Student: A phenylalanine on a strand of the target, a bacterial DUF362 domain-containing protein, stands out at this site. What makes a 70-residue minibinder fit around it?

Target: MAQGDPSMPKKCTALIALPALKAHWLTGIGTVFKTYIMYSGNPSSYNEENSAKLGEIWNLPFVKGKTKLVLVDALYTLCDKGPQPDPRYKWAYNGLIAGTDPVAVETVSLQILNEKRKAMRGEPWPLSPPPLCVEAADKMYKLGTSQMKEIKIEHFGWKQDLLL

Starting binder: MAKVIEVRDDIVILKLDEDDDDDPELEISLPDRDIIRVRIVGNNEVELIVDFKDEDDPLKVKMRDDDDDD

Modelled complex:
Amino acid sequence: MAQGDPSMPKKCTALIALPALKAHWLTGIGTVFKTYIMYSGNPSSYNEENSAKLGEIWNLPFVKGKTKLVLVDALYTLCDKGPQPDPRYKWAYNGLIAGTDPVAVETVSLQILNEKRKAMRGEPWPLSPPPLCVEAADKMYKLGTSQMKEIKIEHFGWKQDLLL
Amino acid sequence: MAKVIEVRDDIVILKLDEDDDDDPELEISLPDRDIIRVRIVGNNEVELIVDFKDEDDPLKVKMRDDDDDD
């Protein structure tokens, strides 16, 4: 396991998170909350407990409050396995997802993955492992909302196959 | 052609039409009034142009889909 490097965010006043939309074999969803794992100083410790603690990194003193934008690259997207590409589970979603609430962005990303997985199987196909980091980021780390009813989504461009 | 999108409390989804020949550009306005321009270049790369209102020259950043997979 590579050691983390917290020195870079300590030197910055602003962060922009640029994750790719993907499933992940350790975290279920490997999009928003995986983005800062190398800032922790000890990234391997955040793989424990089904990666439920990933949100803690976003509250580290040298990280907290610095994220100006979360911009998810959902152009060619991975709905299972991951993080390495797997042609069986990649598809062209052709989208970008932007927001300032990292939990809301990850929740929307998760909904898109779940709808794609459901479409592929004809029935709900939950991520494995379950993406416990999302609810924990809301309830434990207070980083934003994981409640779809609280999330307002504006759609631009092509309006088909939104998977929401 | 650039689209101007204000990203404040709402989540924004932009879906690209794969038949559109134009390289799409987004202009994202943040709560502190910084502007981020986003351009998609071939091979699933996103080029960011970050334009702070107090600065003359925008910063260009290319996004790589190059995660660690620990």

Tutor: That is the target's Phe156, and we can explore its surroundings through substitutions in the binder. All structures and outcomes here are computational predictions, judged at the interface rather than measured.

Student: What does N44L+D68E do?

Tutor: Predicted binding is essentially unchanged, so the starting design stays. The longer loop residue Glu68 forms a salt bridge with target Lys22 and meets Pro83, while Leu44 gives up marginal contacts on strand 5.

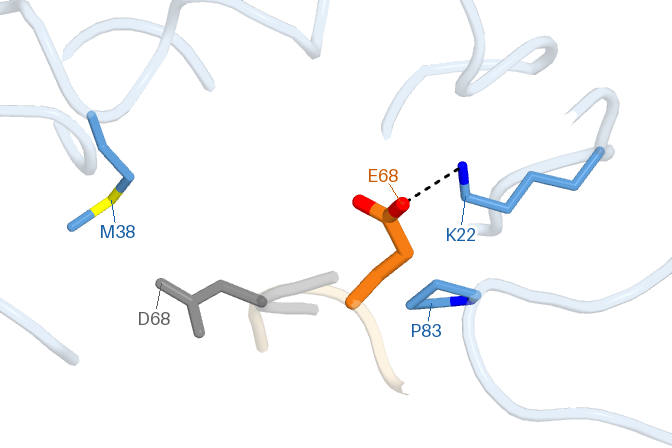
D68E near target Lys22, Met38 and Pro83, with the old side chain gray, the new one orange and target residues blue. Each close-up shows one of several predicted models, with close polar atoms joined by dashes; only those that persist from model to model count as bonds in the text.

Student: And D10N+K60V?

Tutor: It scores level with the start and is not kept. Loop residue Asn10 replaces a like-charge encounter with target Glu154 by a hydrogen bond, which is sensible chemistry without a net reward. Position 60, on strand 6, makes no lasting contact either way.

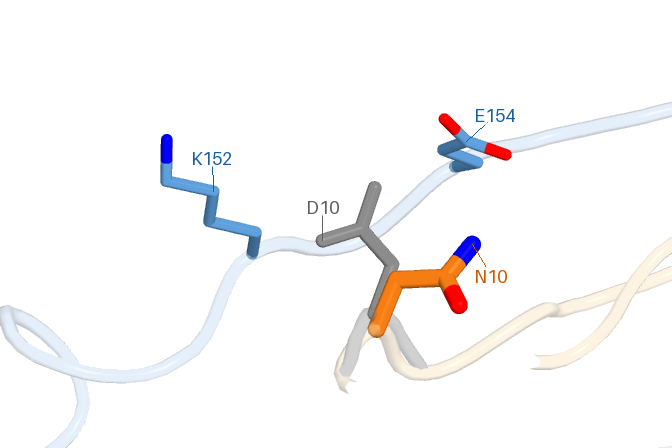
D10N beside target Lys152 and Glu154.

Student: What about I13T+L14A?

Tutor: Predicted affinity falls, and the binder cannot be placed reliably. On strand 2, Ile13 sits against target Ile97, Ile153 and Leu164, and Leu14 against Phe156. Shrinking both probably removes too much hydrophobic surface.

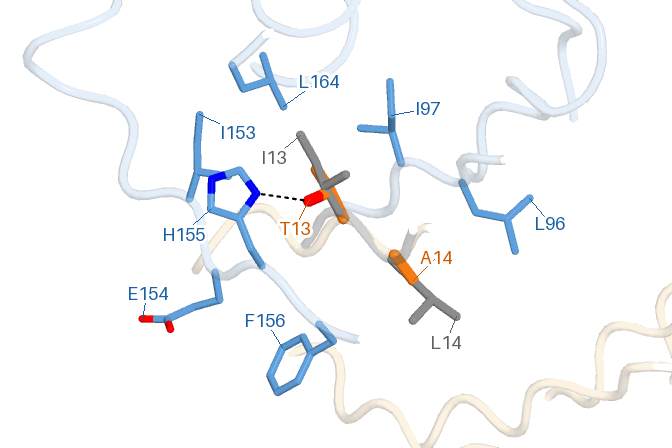
I13T+L14A among target Leu96, Ile97, Ile153, Phe156 and Leu164.

Student: How does V7I+L16I fare?

Tutor: There is no appreciable predicted change, so it is set aside. Both loop residues keep their partners: Ile7 rests on target Ala98 and Gly99, and Ile16 retains the backbone hydrogen bond to target Asn94.

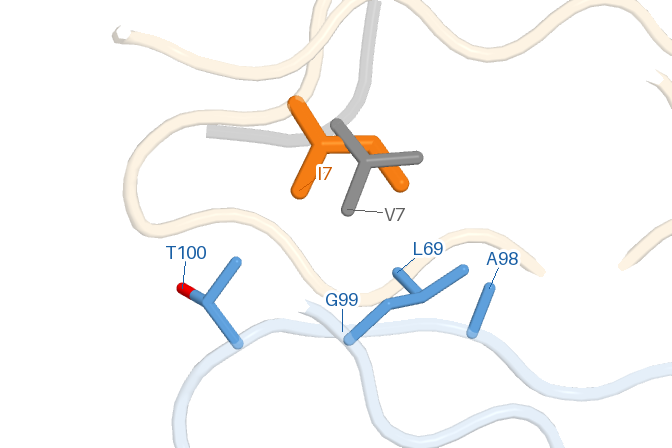
V7I near target Ala98 and Gly99.

Student: What happens with D10N+L14I?

Tutor: The modelled interface improves greatly, making this the best design so far. Asn10 again hydrogen-bonds to target Glu154. Ile14 keeps the backbone bond to target Leu96 and now lies against that residue as well as Phe156, while binder Ile13 picks up target Tyr93, Val108 and His155. Beta-branched isoleucine suits strands, and the earlier D10N mutant was neutral, so L14I is the likelier contributor, though it is not isolated.

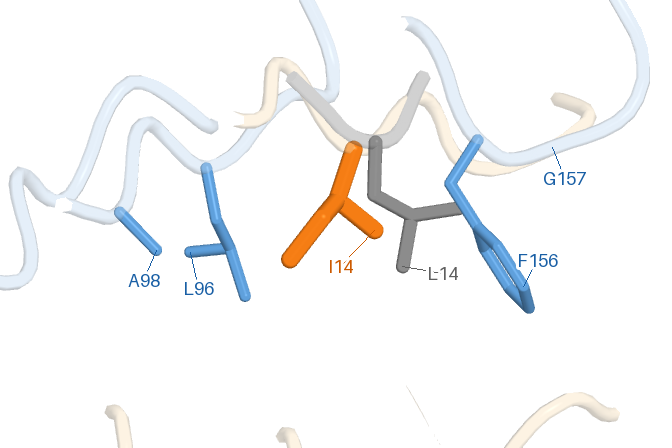
L14I with target Leu96, Ala98 and Phe156.

Student: Building on that, V46I+L59Y?

Tutor: A large predicted loss, with no dependable placement. Val46 on strand 5 only grazes target Leu71, Asp73, Leu75 and Leu96, and Leu59 on strand 6 has no consistent partner. Those contacts do not explain it.

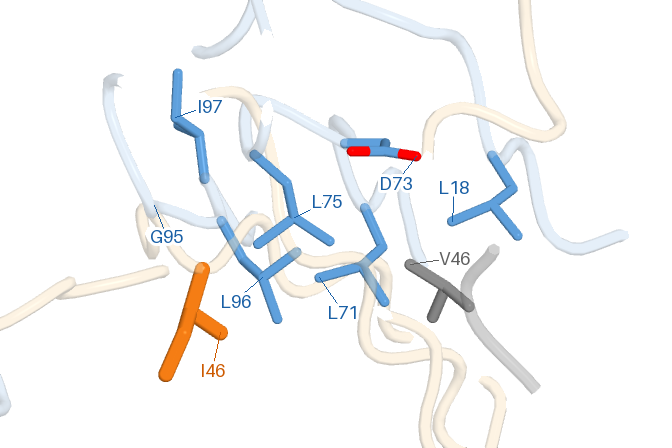
V46I, laid onto the earlier design's pose, near target Leu71, Asp73, Leu75 and Leu96.

Student: And R8V+N10S?

Tutor: It scores below the best design so far. Ser10 preserves the hydrogen bond to target Glu154, but Val8 loses the backbone bond to target Thr100. Valine may suit this loop's shape poorly.

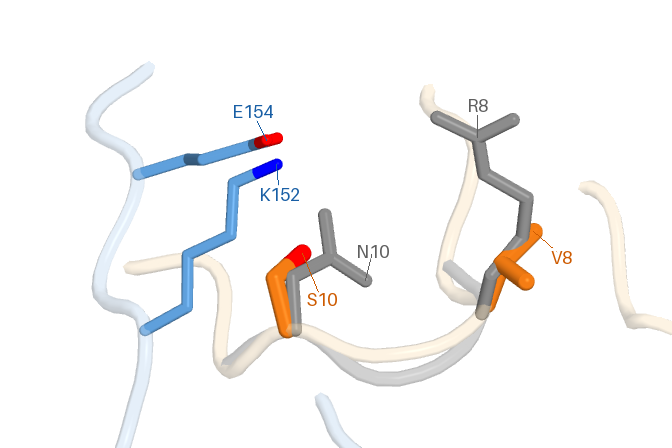
N10S+R8V, with target Lys152 and Glu154.

Student: What does V4M+V7Q give?

Tutor: Predicted binding is sharply reduced, and the binder's position becomes uncertain. Val4 on strand 1 merely brushes target Phe156, whereas Val7 nestles against target Ala98 and Gly99. That spot accepted isoleucine, so polar glutamine may be unwelcome, though Met4 could contribute.

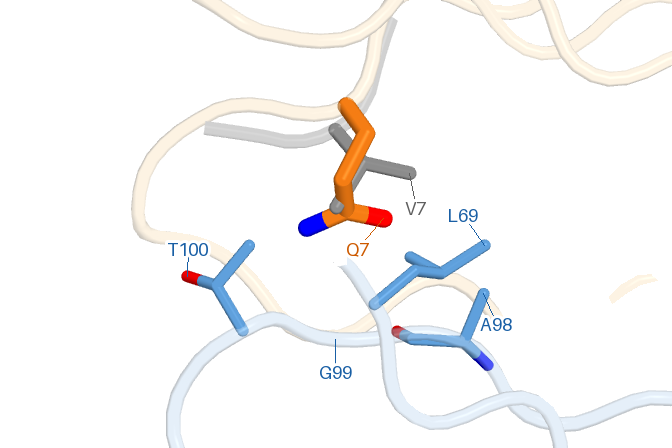
V7Q near target Ala98 and Gly99.

Student: How about I13S+D69W?

Tutor: The modelled interface deteriorates. Ser13 keeps its backbone bonds to target Glu154 and Phe156 but loses Tyr93, Val108, Ile153 and Leu164, suggesting that strand pairing needs hydrophobic support. In the tail, Trp69 gives up the aspartate's contact with target Lys34 and finds no replacement.

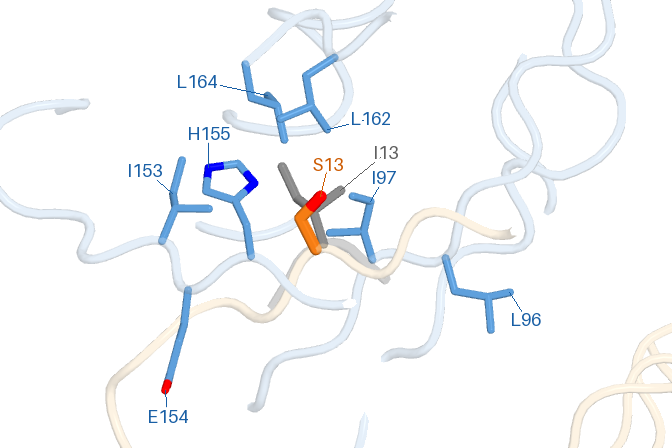
I13S among target Ile97, Ile153, His155 and Leu164.

Student: And I13R+L16K?

Tutor: Predicted affinity falls steeply, leaving no trustworthy pose. Arg13 would bring a charge into a largely hydrophobic pocket, a plausible cause. Lys16 also changes the residue whose backbone bonds to target Asn94, so the blame cannot be divided.

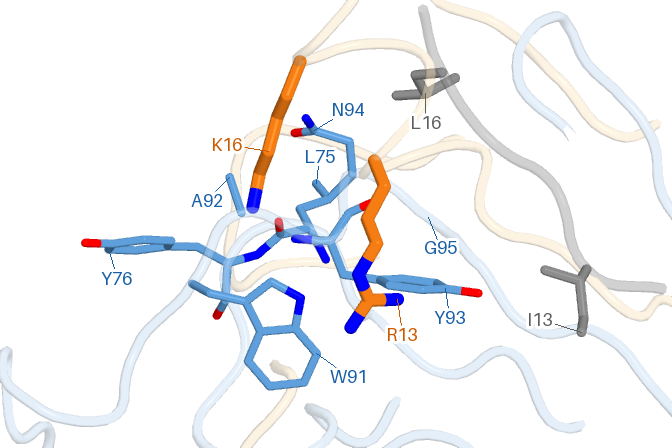
I13R+L16K, laid onto the earlier design's pose, with target Leu75, Tyr93 and Asn94.

Student: What comes of L16I+D70N?

Tutor: A predicted gain, and both substitutions carry forward. Ile16 holds the same backbone bond to target Asn94. Terminal Asn70 loses a hydrogen bond to target Trp25 and contact with Pro83, while binder Arg64 gains a salt bridge to target Asp73. Removing a charge may let the acidic tail settle differently, but the cause is unclear.

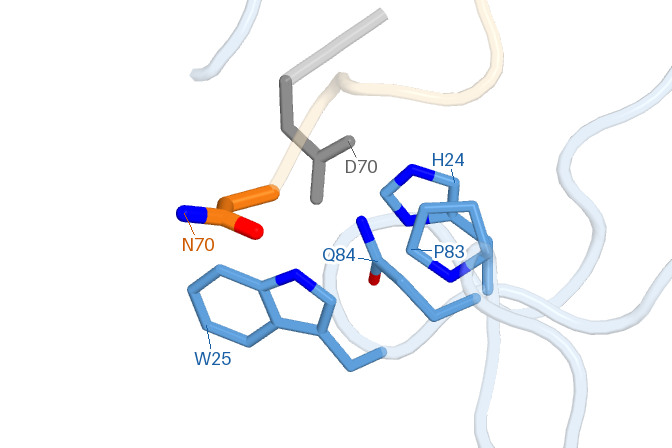
D70N near target His24, Trp25 and Pro83.

Student: What about V46I+K60V?

Tutor: Predicted binding is improved, so this becomes the best design so far. Position 46 extends its reach from target Leu75 to Leu18, Asp73 and Leu96 as well. Val60 lies against target Ile16 and Leu18, where lysine touched Ala14, and binder Leu59 gains target Cys12 and Leu15. Strand 6 seems to seat better on this hydrophobic stretch. Both substitutions appeared earlier without a gain, so partners and background evidently matter.

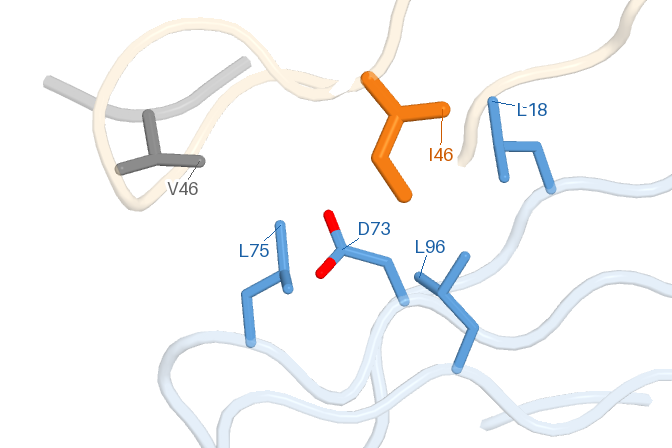
V46I, with the old binder laid onto the new pose, among target Leu18, Asp73, Leu75 and Leu96.

Student: And K3I+I46A?

Tutor: This mutant scores far below the best design so far. Ala46 loses all the isoleucine's contacts, probably leaving a gap, and Ile3 on strand 1 loses the lysine's contact with target Phe156. Either could matter.

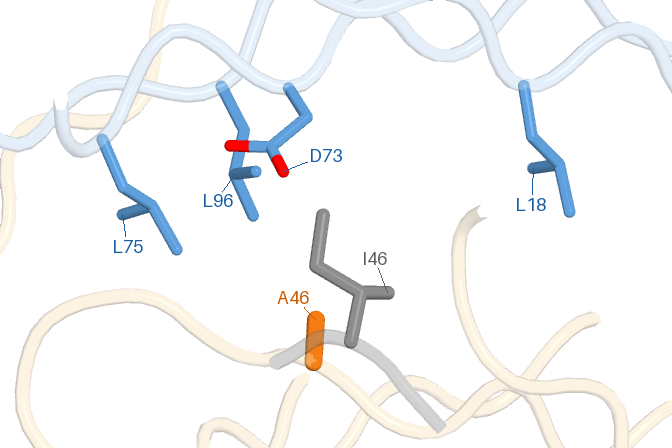
I46A among target Leu18, Asp73, Leu75 and Leu96.

Student: What does R8Y+E18F do?

Tutor: Predicted affinity falls. Tyr8 keeps the backbone bond to target Thr100, but loop residue Phe18 trades a hydrogen bond with target Asn94 for contact with Asn94 and Leu75. The polar bond may be worth more, although both mutants that replace binder Arg8 lose ground.

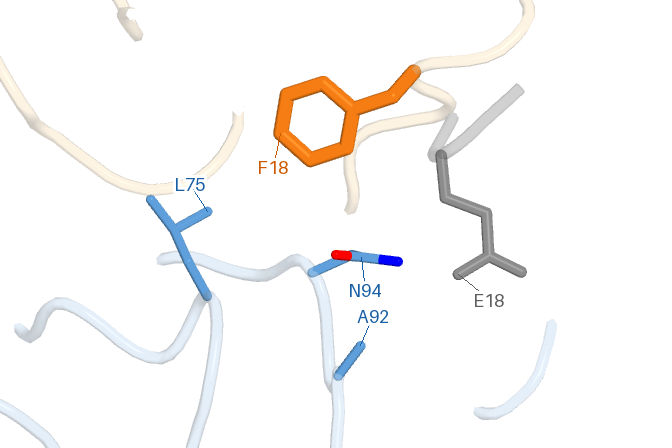
E18F near target Leu75, Ala92 and Asn94.

Student: How does L59Y+K62V compare?

Tutor: It scores about level and is not adopted. Tyr59 leaves target Met8, Pro9, Leu15 and Tyr39, and its backbone bonds move from target Ala14 and Ile16 to Thr13 and Ala14. Val62 touches target Ile16 as well as Leu18. Strand 6 apparently slides into a comparable pairing.

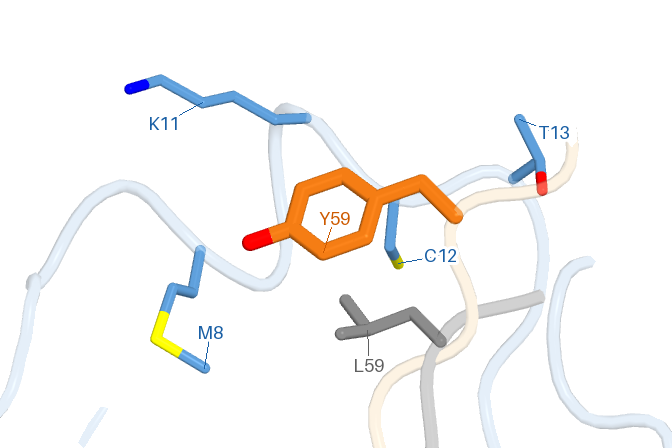
L59Y, with the old binder laid onto the new pose, near target Met8, Lys11, Cys12 and Thr13.

Student: And K62V+M63S?

Tutor: Predicted binding is unchanged, and the best design so far stands. Val62 again adds target Ile16. Ser63 exchanges methionine's contacts with target Pro19 and Thr35 for Tyr36 and a hydrogen bond to Tyr39. Its backbone partners shift from target Leu18 and Ala20 to Ile16 and Leu18, again suggesting a strand that can slide.

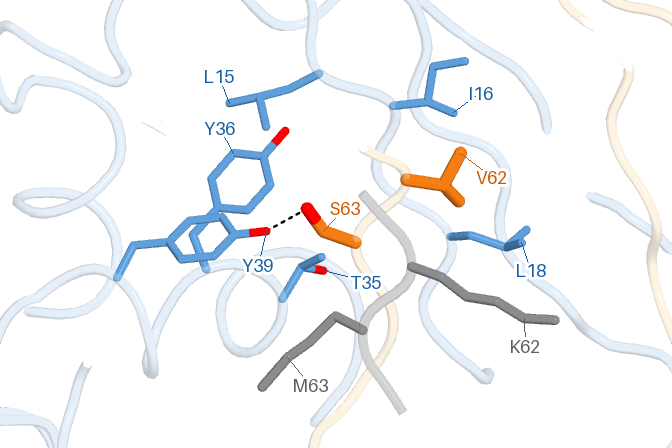
M63S+K62V, with the old binder laid onto the new pose, near target Ile16, Leu18, Tyr36 and Tyr39.

Student: Which design comes out best overall?

Tutor: The one with D10N+L14I+L16I+V46I+K60V+D70N. It scores far above the start, and its interface is predicted with confidence.

Final binder: MAKVIEVRDNIVIIKIDEDDDDDPELEISLPDRDIIRVRIVGNNEIELIVDFKDEDDPLVVKMRDDDDDN

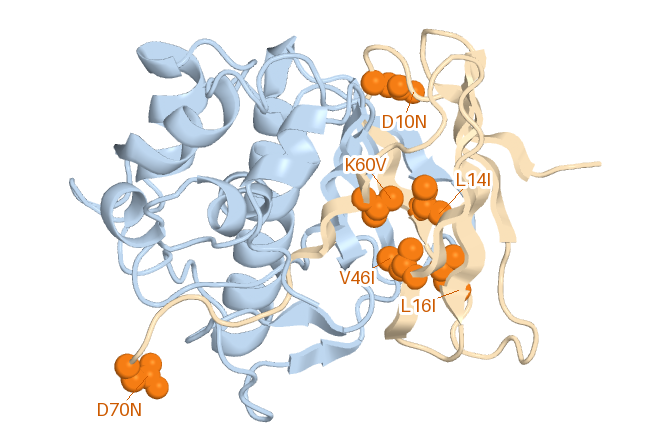
The final complex, with the target pale blue, the binder pale orange and side chains that differ from the start as orange spheres.

Student: So what does this target want?

Tutor: The predictions favor strand pairing backed by hydrophobic side chains. Binder strand 2 pairs with the target around Leu96 and Phe156, with isoleucine at 11 and 13 against the patch around target Val108, and at 14 against Leu96 and Phe156. Binder strand 6 pairs along target Ala14 to Ala20, with Val60 and neighboring Ile46 covering target Leu18.

At the edges, they favor a small hydrophobe at binder position 7, a neutral hydrogen-bonding residue at 10, and keeping Lys3, Arg8 and Glu18. They argue against small or charged residues at 13, alanine at 46 and glutamine at 7. Since substitutions came in pairs, each individual preference remains an inference.